Mutations in a minibinder against GldD

The target is the gliding motility lipoprotein GldD from Psychroserpens.

Target sequence: MKLKLFIVTLFLVMLSCKDDSVVYKTTSGAYASKTGKFYAKFPTKPNLSIQDNKIGADEFEVFAYRSTLGPNKIFSIEYFDYPGEMVKAMPNEQFLDQAVTNYSYAMASNFELDFKEPVNNGDLKGVYFVLQLKENPAIKGIEGMILGEIFKIGNRVYTITYHGIPDKRVDTFIESFKIMK

Starting binder sequence: ELEEKKFEELSAEAQKLVKFAKPDTNLDDYVLSEQEGEGSSGSNLLLIILKDKKTGKKIFFLFFYGLRSSSFFF

All structures and effects described here come from computation rather than experiment.

1. The starting design is our first reference. Q35M changes a glutamine on the binder's first strand that rests against target I55. The mutation is predicted to diminish binding. The mutant cannot be placed reliably on the target, but since methionine is similar in size, the polar amide may be what matters.

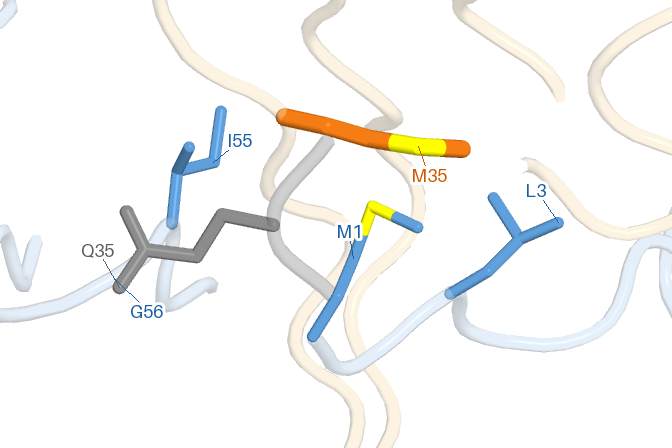
Q35M beside target I55 and G56, with the old side chain in gray, the new one in orange and target residues in blue. Here and below, any dashes link polar atoms that lie close in one sampled model; only those that persist from model to model count as bonds in the text.

2. This mutant combines E13D in the first helix with R68K and F72A in the second. Binder E13 hydrogen-bonds to target Y105, R68 has no steady partner, and F72 lies against target Y103 and M107. Together the mutations are predicted to be neutral, and the reference stays. None of the new residues holds a steady contact, but binder Q35 reaches target G56 and the backbone of binder F60 hydrogen-bonds to target Q98, perhaps offsetting the losses.

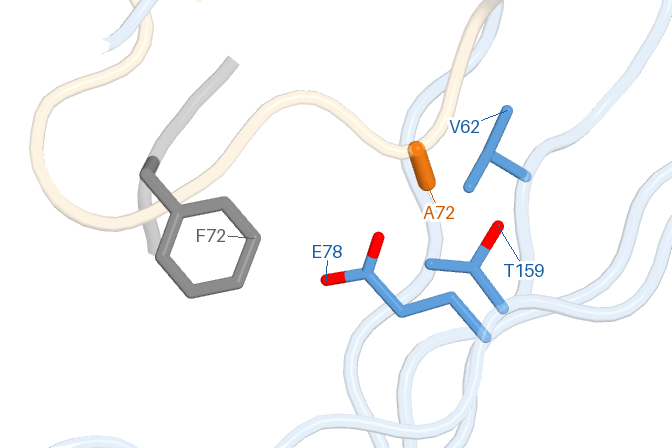
F72A near target V62, E78 and T159, with the old binder laid onto the new pose.

3. G37R puts arginine on the first strand, where glycine only grazes target K54 and I55. It is predicted to be deleterious. No dependable pose emerges; a long cationic side chain may crowd this spot or be repelled by target K54.

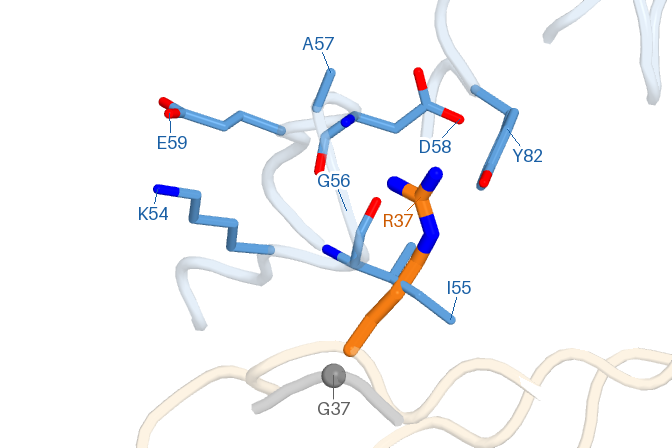
G37R, overlaid on the reference pose, near target K54, I55 and G56.

4. S40D, F61K and S71F come together. In the binder, loop residue S40 contacts target D52 and hydrogen-bonds twice to its backbone, F61 on the third strand leans on target Q98, and S71 in the second helix hydrogen-bonds to target E78. The set is predicted to diminish binding. The binding mode becomes uncertain, and although aspartate beside target D52 could be repulsive, no single mutation can be blamed.

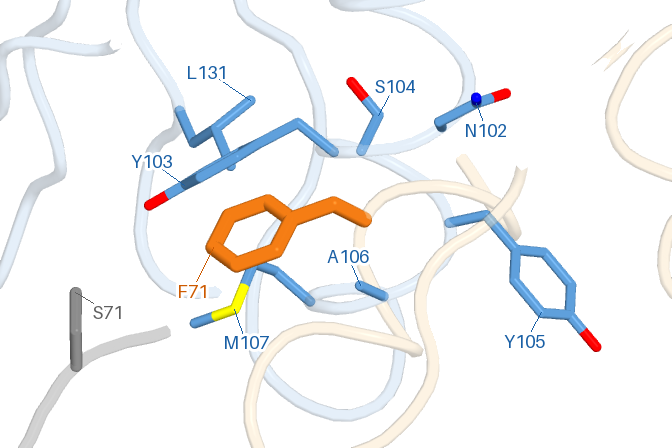
S71F, overlaid on the reference pose, with target N102 through M107 and L131.

5. A21L enlarges a first-helix residue that just brushes target T101. Leucine here is predicted to be deleterious. There is no trustworthy complex to inspect, but the helix may lie too close to the target to accept the bulk.

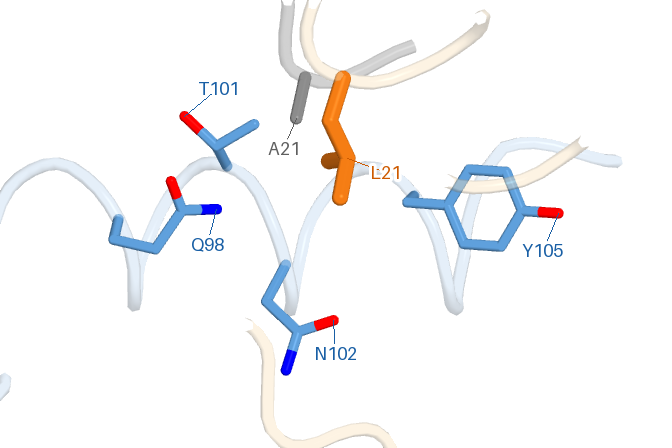
A21L with target Q98, T101, N102 and Y105.

6. Q35N keeps the amide of the binder glutamine next to target I55 but shortens the side chain by one carbon. It is predicted to diminish binding, and leaves the pose unresolved. Taken with Q35M, this suggests that the position needs both reach and polarity.

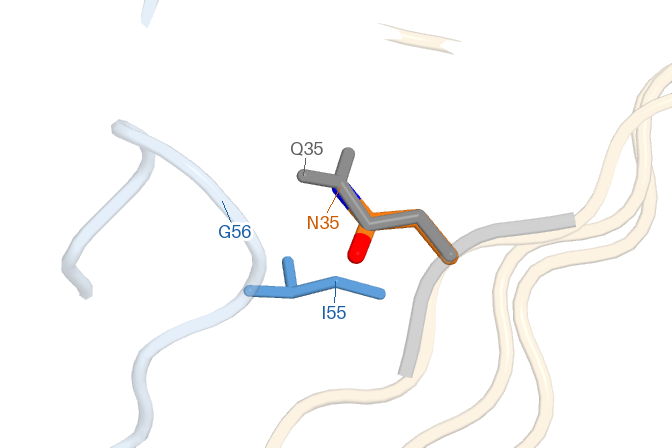
Q35N beside target I55 and G56.

7. E38D, L45F and F63V alter one residue on each binder strand. E38 pairs backbone to backbone with target K54, L45 sits against target N53 and F60, and binder F63 meets target N102 and Y105. The combination is predicted to be deleterious. With no reliable pose, crowding at 45 and lost packing at 63 are both plausible, and neither is isolated.

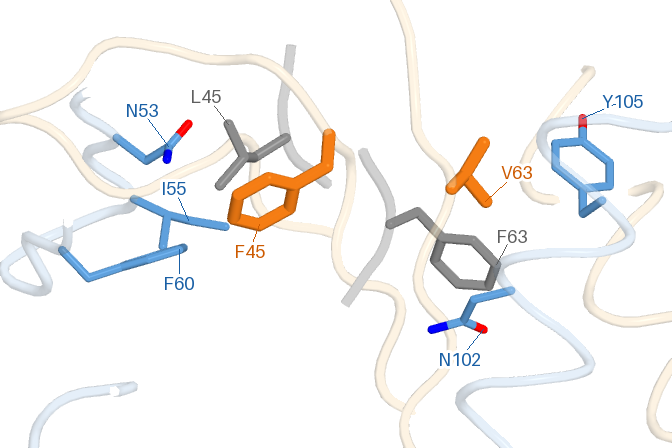
L45F and F63V, overlaid on the reference pose, with target N53, I55, F60, N102 and Y105.

8. E36V replaces a first-strand glutamate in glancing contact with target I55 and G56. The mutation is predicted to diminish binding, and the binder finds no convincing placement. Valine usually suits a strand, and these slight contacts do not explain the result.

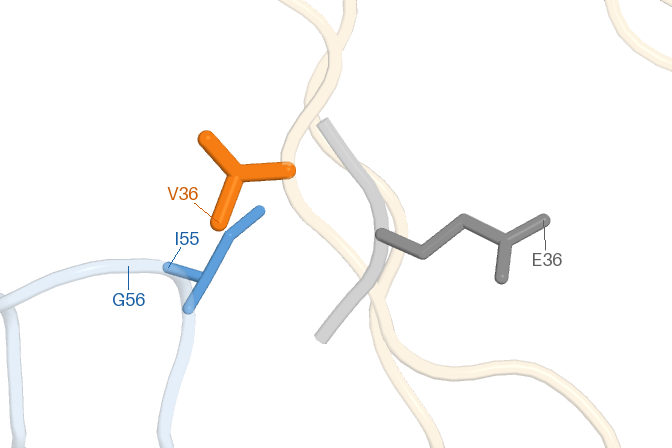
E36V, overlaid on the reference pose, beside target I55 and G56.

9. F60V takes the ring from a third-strand binder residue that lies against target M86 and M90. This is predicted to be deleterious. The complex is too uncertain to read, but valine is probably too short to reach the methionines, whose side chains pack well against aromatic rings.

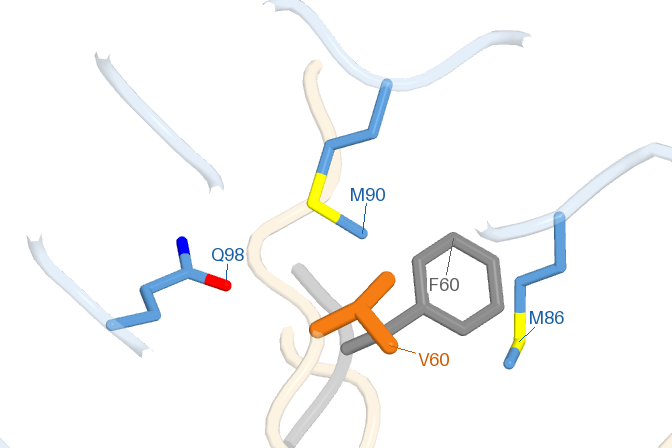
F60V with target M86, M90 and Q98.

10. S41D introduces a charge in the binder loop, where serine hydrogen-bonds to target Q51. It is predicted to boost binding, and this mutant replaces the starting design as the reference. D41 rests against target Q51 without the hydrogen bond. Aspartate may steady the loop, though the contacts alone do not account for the gain.

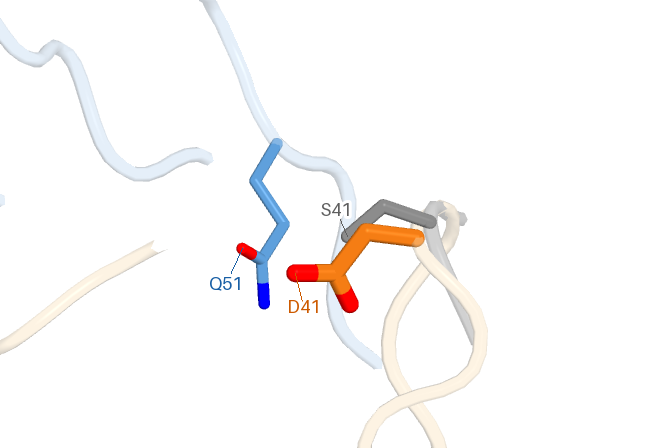
S41D beside target Q51.

11. F60Y, F61M and F72I are made together. Binder F60 touches target M86 and M90 and hydrogen-bonds through its backbone to target Q98; binder F61 also contacts Q98, and F72 now only skims target F80. The trio is predicted to be beneficial and is carried forward. The pose shifts: Y60 lies on target M86 and A89, M61 stays on target Q98, I72 meets target I74, and binder F64 gains target F80. Better hydrophobic fit is a likely reason, but this mutant cannot apportion the credit.

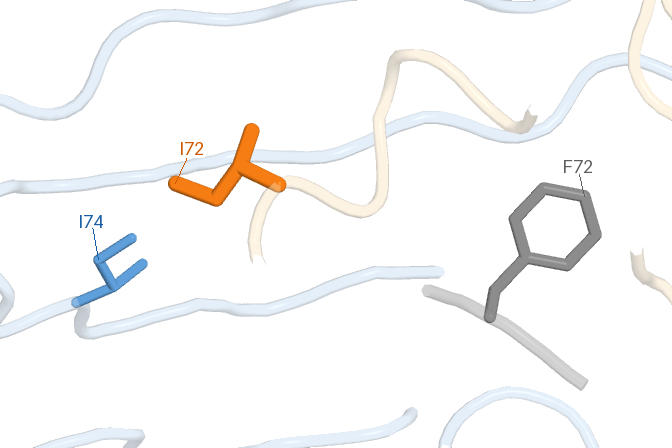
F72I beside target I74, with the old binder laid onto the new pose.

12. S40Y places a ring in the binder loop, where serine hydrogen-bonds to the backbone of target D52 through both its own backbone and its hydroxyl. Tyrosine is predicted to diminish binding. The backbone pairing and packing survive, but the side-chain bond goes, as does a contact between binder K16 and target Y105. Serine's short reach probably sets its hydroxyl where tyrosine's cannot go.

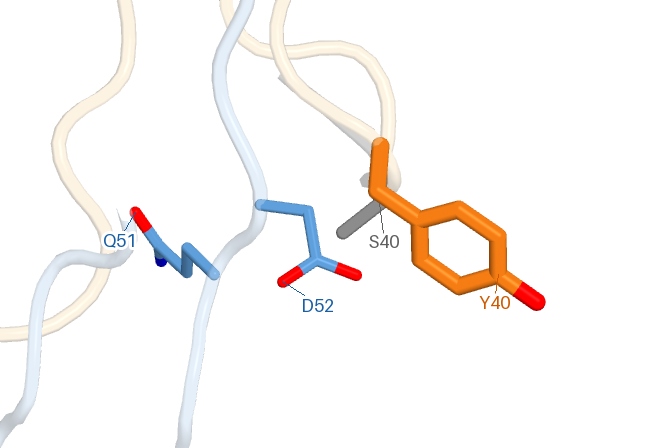
S40Y with target Q51 and D52.

13. Y60F removes only the hydroxyl from the binder tyrosine lying on target M86 and A89. The reversion is predicted to be deleterious, so tyrosine stays. Phenylalanine keeps target M86 and recovers the backbone bond to target Q98, but loses A89. Binder K16 and F63 also lose target Y105, and binder F64 loses target V62. Tyrosine therefore seems to help seat the wider interface, and probably contributed to the gain in mutant 11.

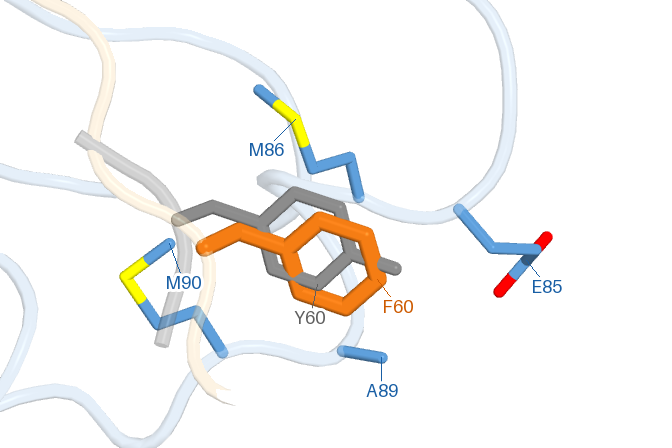
Y60F with target E85, M86, A89 and M90.

14. L17A trims a first-helix leucine that presses on target Y105. It is predicted to boost binding greatly, and the mutant becomes the reference. Alanine still touches Y105, while binder F20 now also reaches target A108. The smaller side chain probably lets the helix settle more snugly against the target.

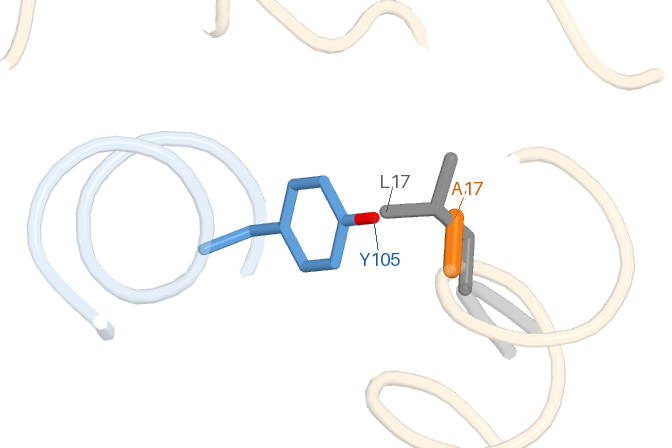
L17A beside target Y105.

15. E38F, S40V and L47V change the binder residues that pair with the backbone of target K54 and D52, along with a second-strand leucine touching target I55 and M86. This set is predicted to be strongly deleterious. No credible pose remains. Losing the serine hydroxyl would fit with S40Y, and valine may fall short at 47, but the effects cannot be separated.

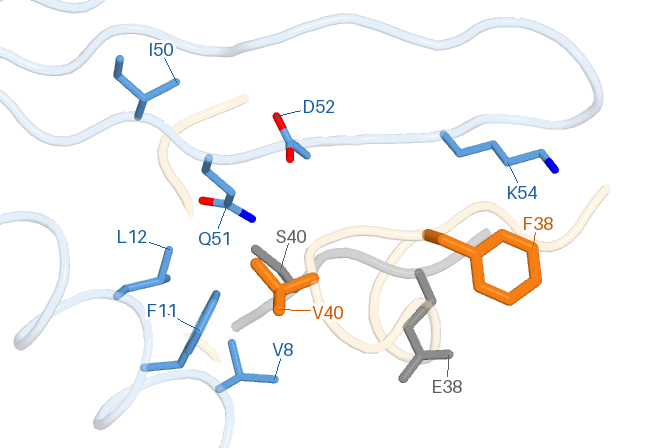
S40V and E38F with target residues including I50, Q51, D52 and K54.

16. L46F enlarges a second-strand binder residue in marginal contact with target I55. It is predicted to diminish binding sharply. The ring only brushes target I55 and Y105, and binder D41 gains a hydrogen bond to target Q51. These contacts do not explain the loss; the ring may disturb the binder's own packing.

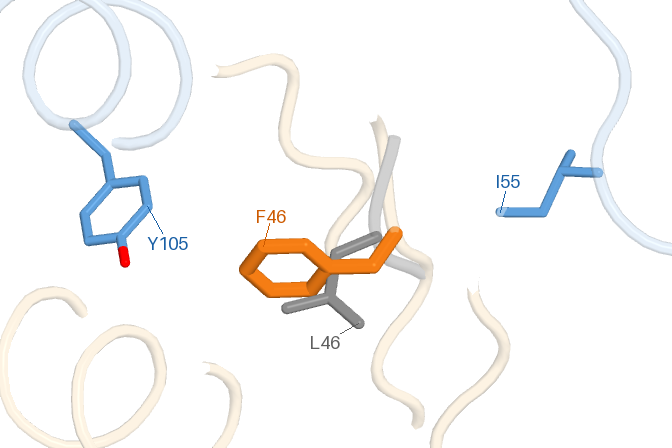
L46F with target I55 and Y105.

The best design is mutant 14, which carries L17A, S41D, F60Y, F61M and F72I. Its interface is modelled with confidence, and it is predicted to bind far better than the start.

Final binder sequence: ELEEKKFEELSAEAQKAVKFAKPDTNLDDYVLSEQEGEGSDGSNLLLIILKDKKTGKKIYMLFFYGLRSSSIFF

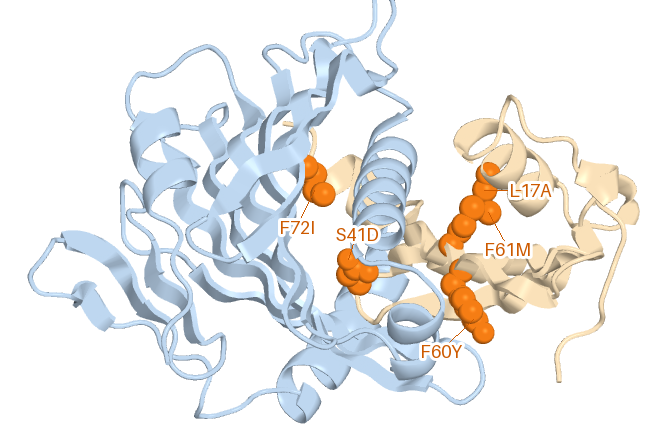
The final complex, with the target in pale blue, the binder in pale orange and side chains that differ from the start as orange spheres.

The predictions favor a binder that surrounds target Y105, using E13, K16, A17 and F20 from its first helix and F63 and Y65 from its third strand. Binder positions 17 and 21 do better with alanine than with leucine. Along the target strand from Q51 to I55, they favor backbone pairing from binder positions 38 and 40, with serine at 40, aspartate at 41 and glutamine at 35.

Binder L45, L47, L62 and F64 supply hydrophobic packing, and binder position 60 prefers an aromatic ring against target M86, with tyrosine ahead of phenylalanine. The changes to avoid, on these predictions, are added bulk at binder positions 21, 37, 40 and 46, valine at 36 or 60, and a shorter or nonpolar side chain at 35.